# A helical minibinder against an archaeal cyclophilin-like domain

The target is an archaeal protein containing a cyclophilin TM1367-like domain.

Target sequence: MNVYRVSNVEQLVRVIIDNKQLKVKLLREKNPIVCERFMSILPLEGTALTRNSEIFFIIPHSLGRGKLTNEVKAGDVAYWPMENSISFFYNDSKTQGNVIIFGKIIDGLEQIRGLTGVFTIRVEKIS

The 79-residue starting binder: NEKDEFIKLANILLELLEKILPKLERKGADKSKIRSIEAYKRYVDYMYDEAKKDPKEIKNFIKATKKLIKYLRKEEKKI

Backbone model:
Amino acid sequence: MNVYRVSNVEQLVRVIIDNKQLKVKLLREKNPIVCERFMSILPLEGTALTRNSEIFFIIPHSLGRGKLTNEVKAGDVAYWPMENSISFFYNDSKTQGNVIIFGKIIDGLEQIRGLTGVFTIRVEKIS
Amino acid sequence: NEKDEFIKLANILLELLEKILPKLERKGADKSKIRSIEAYKRYVDYMYDEAKKDPKEIKNFIKATKKLIKYLRKEEKKI
């Protein structure tokens, strides 16, 4: 009966890119370690950059290991272990290197599609 | 011209990153912070390569580089 249980509360985060807000659901079943570590370092602030079909920001933390892939879909949120960065993809693509998909944009994706330049980013827990 | 301006700014950013790195190492920063500096250097390479392919992006890269310099100068002061 002393079972160590993971919370049943859905893990949602708010991502604020300048004046745009995204809602992201963490994919705990897919990559639980990355999700847990990501939640543990919130709130985050940083500078978001654009490349290819993604907005990303570099973080000063390792989020651990997970299931690697080089194929992403629009709305995926992924961790790059080779550079310690977090990407918000707004198109389907094949990445140049492996990522760990740990979240899905459930609201606000169309606000970021096609953005270029550099932005302020904040990430905070909703729940 | 814009190409010359971008190159000057990119070199300033690289010099700043090279200044930050030994400060982090002297403070015993963990590997995650060192990897982040390497990621910024990789992004400078990305901008340089993309500017050669598509010169129309140079104005955007100037803007990004200026903002990164400002951001990283603030982060350096925290070390």
């Amino acid at each position: 009966m002393n079972v160590y249980r993971v919370s049943n509360v859905e893990q949602l985060v708010r991502v604020i890119i300048d004046n745009k807000q995204l809602k992201v659901k963490l994919l705990r079943e897919k990559n639980p370690i990355v999700c847990e570590r990501f939640m543990s370092i919130l709130p985050l602030e940083g500078t978001a950059l654009t490349r290819n079909s993604e907005i990303f920001f570099i973080i000063p933390h390792s989020l651990g290991r997970g299931k690697l892939t080089n194929e992403v879909k629009a709305g995926d949120v992924a961790y790059w272990p080779m550079e310690n960065s977090i990407s918000f993809f707004y198109n389907d693509s094949k990445t140049q290197g492996n990522v760990i998909i740990f979240g899905k944009i459930i609201d606000g994706l169309e606000q970021i599609r096609g953005l270029t330049g550099v932005f302020t980013i904040r990430v905070e827990k909703i729940s | 011209n814009e190409k010359d301006e971008f190159i000057k700014l990119a070199n300033i950013l690289l010099e700043l990153l090279e200044k930050i790195l030994p400060k982090l190492e002297r403070k015993g920063a963990d590997k995650s912070k060192i990897r982040s500096i390497e990621a910024y250097k990789r992004y400078v390479d990305y901008m340089y390569d993309e500017a050669k392919k598509d010169p129309k992006e140079i104005k955007n890269f100037i803007k990004a580089t200026k903002k990164l310099i400002k951001y990283l100068r603030k982060e350096e002061k925290k070390i």

The target's site combines strand residues, including Leu49, Arg51, Phe56, Ile58, Asn84 and Val118, with loop residues such as Ile59 to Ser62 and Pro81 to Glu83. The binder's helices 2 and 3 lie across it. All structures and outcomes here are predictions, with no measured affinity behind them. Each mutant is made from, and compared with, the best design so far.

## Helices 2 and 3 across the site

Q: What does A64V do in the binder's helix 3?

A: It is predicted to be harmless, with no gain, and is not kept. Ala64 rests against the target's Val118. Valine keeps that contact and also reaches Gly117, so there seems to be room here for two more methyl groups.

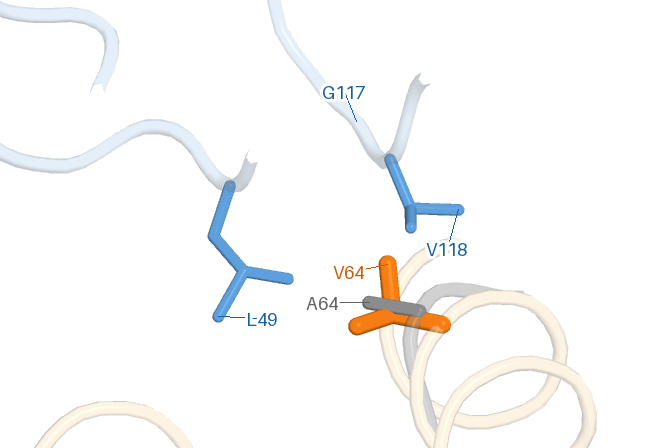
A64V near the target's Leu49, Gly117 and Val118, with the old side chain gray, the new one orange and target residues blue. Dashes in these pictures mark polar contacts in a single prediction; the text follows the consensus of the predictions, so the two can differ.

Q: What about R42N with Y43T, neighbors in helix 2?

A: The calculation strongly disfavors the pair, and no reliable binding pose emerges. Arg42 had formed a salt bridge with the target's Glu83, while Tyr43 lay against Leu49 and Phe56 and hydrogen-bonded to the Thr50 backbone. Asparagine lacks the charge and threonine the ring and reach. Either loss could be responsible.

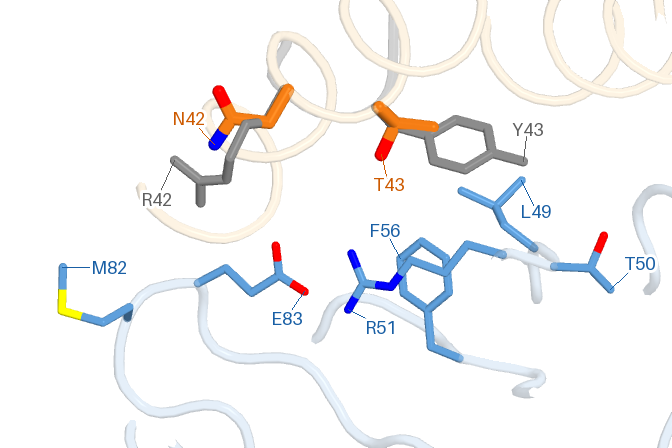
Y43T and R42N, overlaid on the earlier pose, near the target's Leu49, Phe56 and Glu83.

Q: How do S36R, Y43H and Y71H fare together?

A: They are predicted to be very harmful. Arg36 leans on the target's Ile58 but loses serine's hydrogen bond to the Ile59 backbone. His43 still touches Leu49 and Phe56 but misses Thr50, and His71 gives up tyrosine's contacts with Gly46 and Thr47. The binder's Ser32 also loses its bond to the target's Ser62. Lost hydrogen bonds may matter, but no one mutation can be blamed.

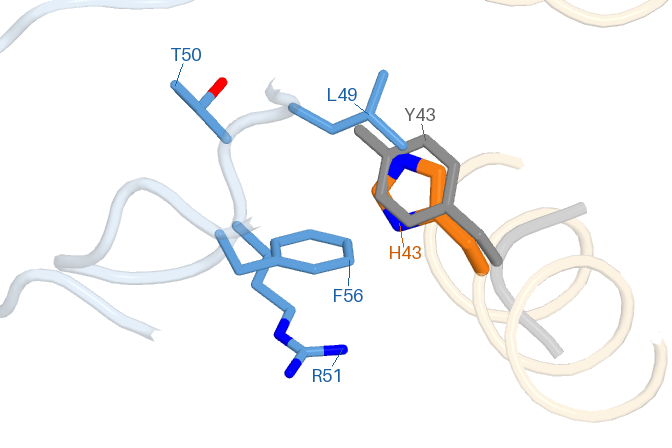
Y43H among the target's Leu49, Thr50, Arg51 and Phe56.

Q: Suppose we combine D30N, S36T and N60Q?

A: This mutant is heavily disfavored by the calculation and cannot be placed with confidence. The binder's Asp30, in a loop, had no lasting target contact, and its Asn60 only grazed Thr116. Threonine's extra methyl might disturb the bond from position 36 to the target's Ile59, but that mutation is not tested alone.

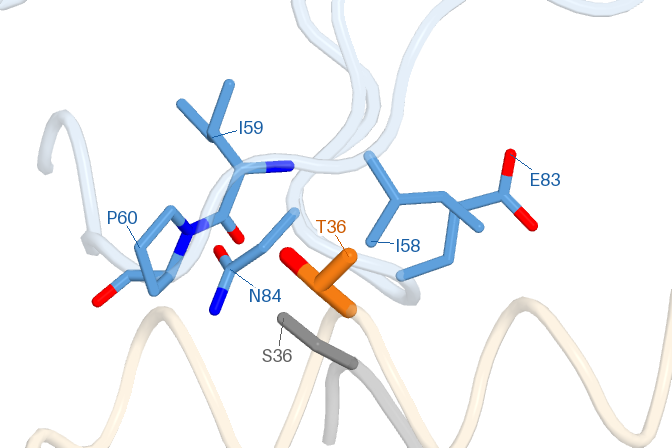
S36T, overlaid on the earlier pose, near the target's Ile58, Ile59 and Asn84.

Q: And K63N, in helix 3?

A: The prediction is essentially unchanged, so the starting design stays. Lys63 only brushed the target's Val118, and the shorter asparagine makes no stable contact. The salt bridge to Glu83 and the binder's Tyr46 bond to Asn52 also drop out, which suggests neither is indispensable.

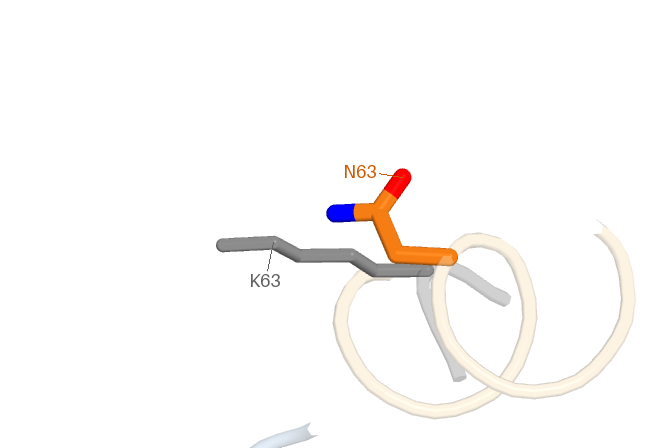
K63N, with no target residue close enough to draw.

## Helix 1

Q: What follows from the charge reversal E25R?

A: It is favored by the calculation, giving a new best design so far. Neither side chain holds a contact with the target, so any effect is presumably indirect. In helix 2, Ser32 and Ser36 gain hydrogen bonds to the target's Asn84, and Arg42 gains one to the Met82 backbone, while packing on His61, Asn84 and Val118 is reduced. The contacts do not reveal how the new charge causes this.

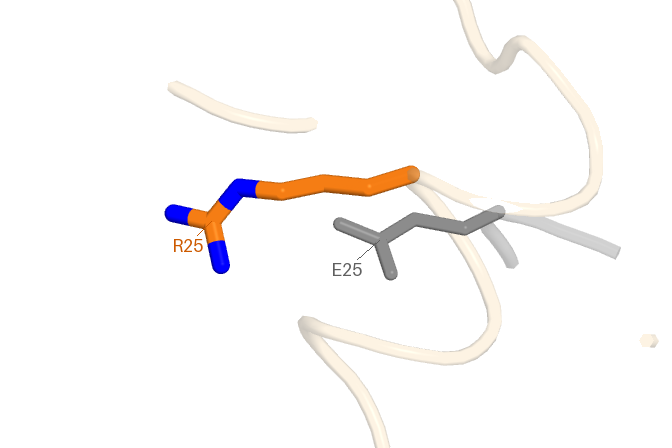
E25R, with no target residue near enough to show.

## Helix 2 and its neighbors

Q: With Arg25 in place, what do R42Y, Y46I and L68E do?

A: A large harmful effect is predicted, with no dependable pose. Tyrosine cannot reproduce Arg42's salt bridge to the target's Glu83, and isoleucine lacks the flat ring that Tyr46 laid against Arg51. Glutamate puts a charge where Leu68 lightly touched the target's greasy Leu49. All three are plausible causes.

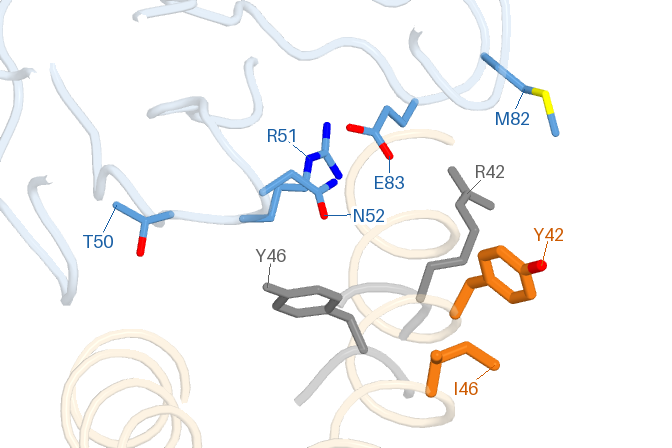
Y46I and R42Y, overlaid on the earlier pose, near the target's Arg51, Met82 and Glu83.

Q: What happens with Y46N alone?

A: The calculation strongly disfavors it, and the pose becomes uncertain. Here the cost belongs to one position. An aromatic face suits the long, positively charged side chain of the target's Arg51, and a small amide probably cannot cover it as Tyr46 does.

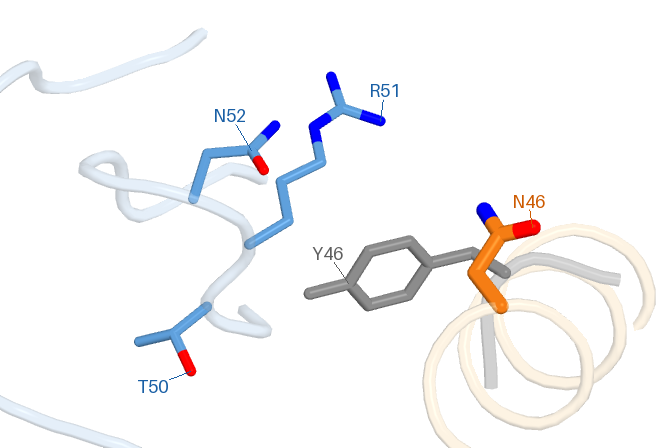
Y46N beside the target's Thr50, Arg51 and Asn52.

Q: How about R42Y with Y46W?

A: This pair is predicted to be very harmful, again without a trustworthy pose. Tryptophan offers the target's Arg51 a ring, though a bulkier one. Since Arg42's links to Met82 and Glu83 are removed too, we cannot tell whether tryptophan alone would fit.

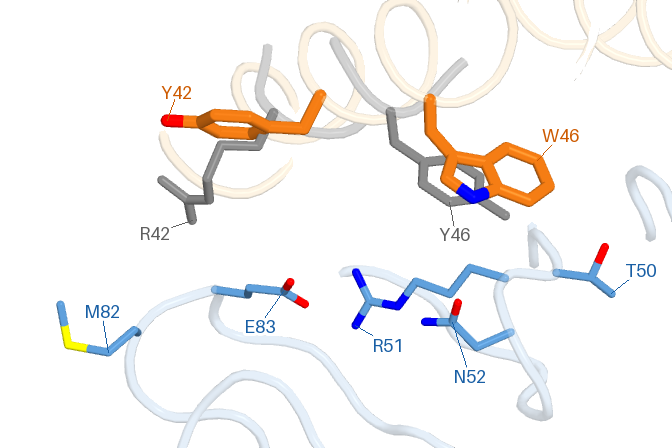
Y46W and R42Y near the target's Arg51, Asn52, Met82 and Glu83.

Q: What comes of R35K, D45Y and K67R?

A: The trio is predicted to be helpful and is carried forward. Arg35 touched the target's Met82 and bonded to Asn84; lysine lies along Met82, Glu83 and Asn84 and bonds to the Pro81 backbone. In helix 3, Arg67 keeps lysine's hydrogen bond to Thr120 but rests on Val118 instead of Thr47. Position 45 makes no steady contact either way. Both charge-preserving swaps may improve the fit, but the credit cannot be divided.

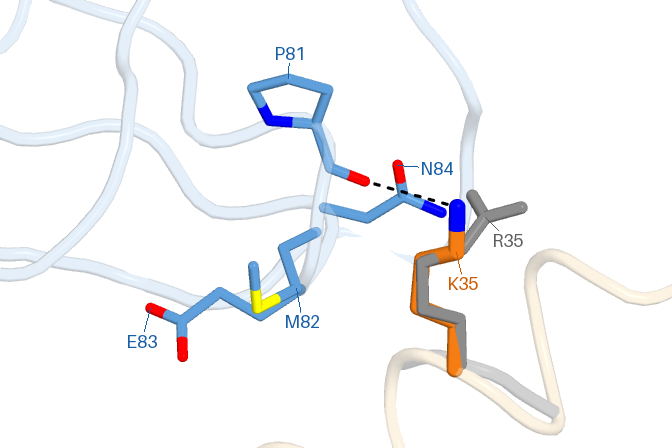
R35K alongside the target's Pro81, Met82, Glu83 and Asn84.

Q: On that background, what do A39R and Y46N do?

A: They are heavily disfavored by the calculation, leaving the binding mode unresolved. Ala39 sat against the target's Ile58 and Glu83, where arginine may be too large. However, Y46N, which removes the ring from the target's Arg51, was already very costly alone and could explain everything.

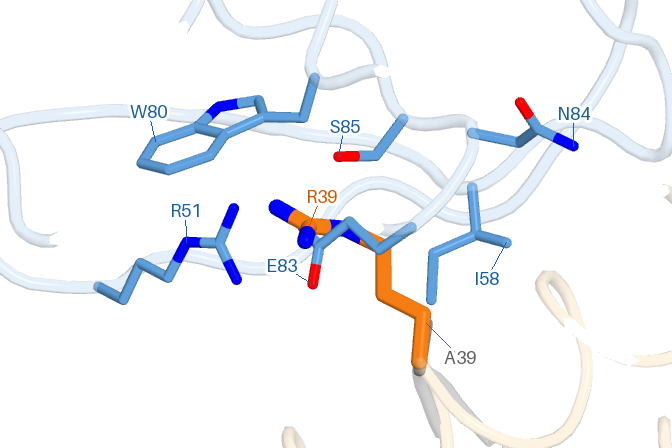
A39R, overlaid on the earlier pose, near the target's Ile58, Trp80 and Glu83.

Q: What about S32A together with Y40L?

A: The calculation favors them, and both join the best design so far. Ala32 gives up serine's contact with the target's His61 and bond to Ser62, instead nestling against Ser62 and Asn84, with a backbone hydrogen bond to the latter. Leu40 covers the target's Ile58, as tyrosine did. The binder's Ser36 and Tyr71 now reach that isoleucine too, and Ser36 bonds to Glu83 backbone to backbone, although Lys35 loses its Pro81 bond. Smaller side chains may let the helix reseat, but neither mutation is isolated.

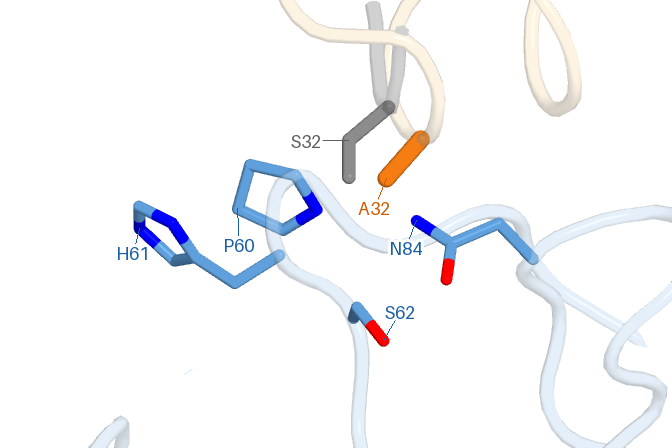
S32A near the target's Pro60, His61, Ser62 and Asn84.

## Helix 3

Q: How does N60L with Y71E fare?

A: The pair is predicted to be harmful. Leu60 touches the target's Thr116 and Gly117 but cannot make asparagine's hydrogen bond to Thr116. Glu71 trades tyrosine's packing on the target's Ile58 for a bond to Thr47, which Arg67 also gains. These new polar contacts apparently do not make up for the losses.

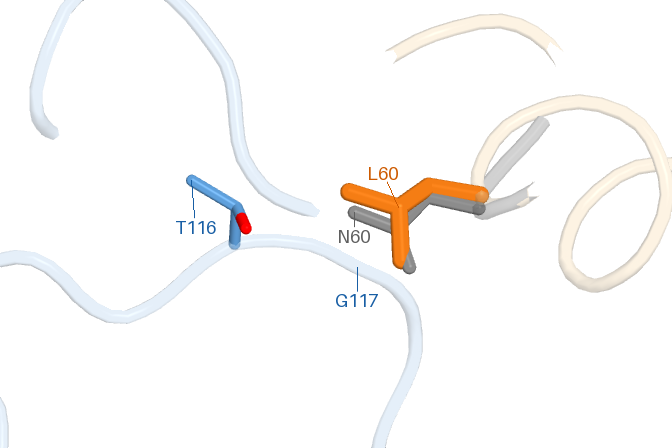
N60L beside the target's Thr116 and Gly117.

Q: And N60L by itself?

A: It is disfavored by the calculation. Leucine again meets both Thr116 and Gly117 on the target, so the missing hydrogen bond is the likely cost. This could also account for the preceding result, leaving the effect of Y71E unclear.

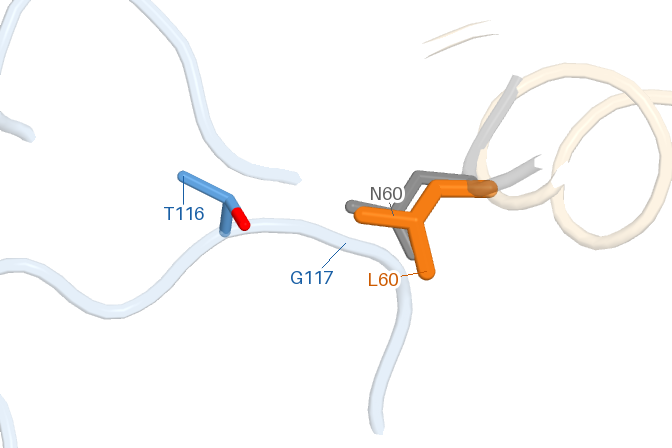
N60L with the target's Thr116 and Gly117.

Q: What does A64V do in the present background?

A: This time it is predicted to be very harmful, with no convincing pose. Ala64 still sits against the target's Val118, and the earlier contacts do not explain the difference. Perhaps the accumulated mutations leave less tolerance for a branched side chain.

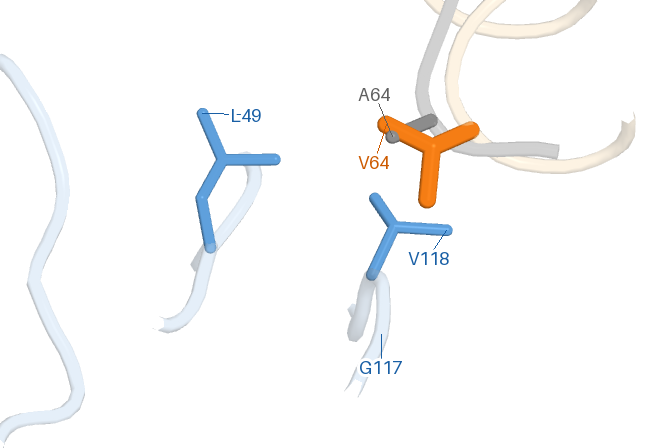
A64V near the target's Leu49, Gly117 and Val118.

Q: What if A64V comes with I58T and Y71E?

A: The calculation disfavors this mutant, though less severely than A64V alone. The binder's position 58 has no steady target contact before or after. Val64 fits against the target's Gly117 and Val118, so valine is not simply excluded. Glu71 bonds to Thr47, while both it and Ser36 leave the target's Ile58, and the backbone bond to Glu83 disappears. That shift may contribute to the cost.

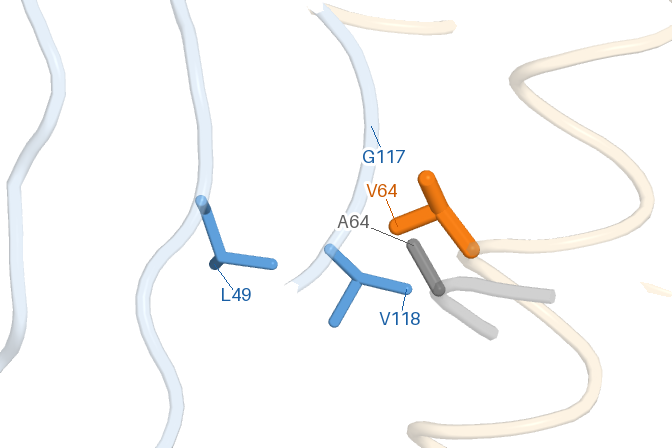
A64V with the target's Leu49, Gly117 and Val118.

## The whole interface

The best design overall carries E25R, S32A, R35K, Y40L, D45Y and K67R. It is strongly favored over the start by the calculation, and its modelled interface is confident.

Final sequence: NEKDEFIKLANILLELLEKILPKLRRKGADKAKIKSIEALKRYVYYMYDEAKKDPKEIKNFIKATKRLIKYLRKEEKKI

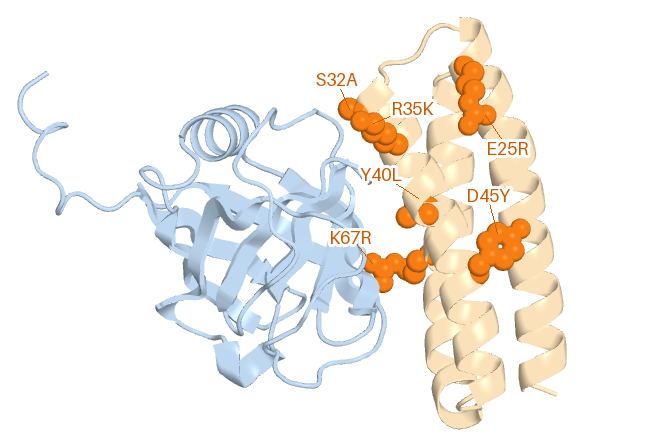
The final complex, with the target pale blue, the binder pale orange and side chains that differ from the start as orange spheres.

What the predictions favor in helix 2 is Tyr46 against the target's Arg51, and an amide-for-asparagine-sized gap should not be left there. Tyr43 over Leu49 and Phe56, Arg42 opposite Glu83, and small residues at 36 and 39 also look worth keeping, although they were changed only in combinations. Ala32 with Leu40 suits the surface around the target's Asn84 and Ile58, as does Lys35 beside Met82. Arg25 helps without touching the target.

In helix 3, the predictions favor a hydrogen-bonding Asn60 for Thr116, a small Ala64 against Val118, and Arg67 reaching Thr120. Leu68 and Tyr71 supply nonpolar cover for the target's Leu49 and Ile58. They argue against asparagine at binder position 46 and leucine at 60, and for caution with valine at 64, whose effect depends on the rest of the design.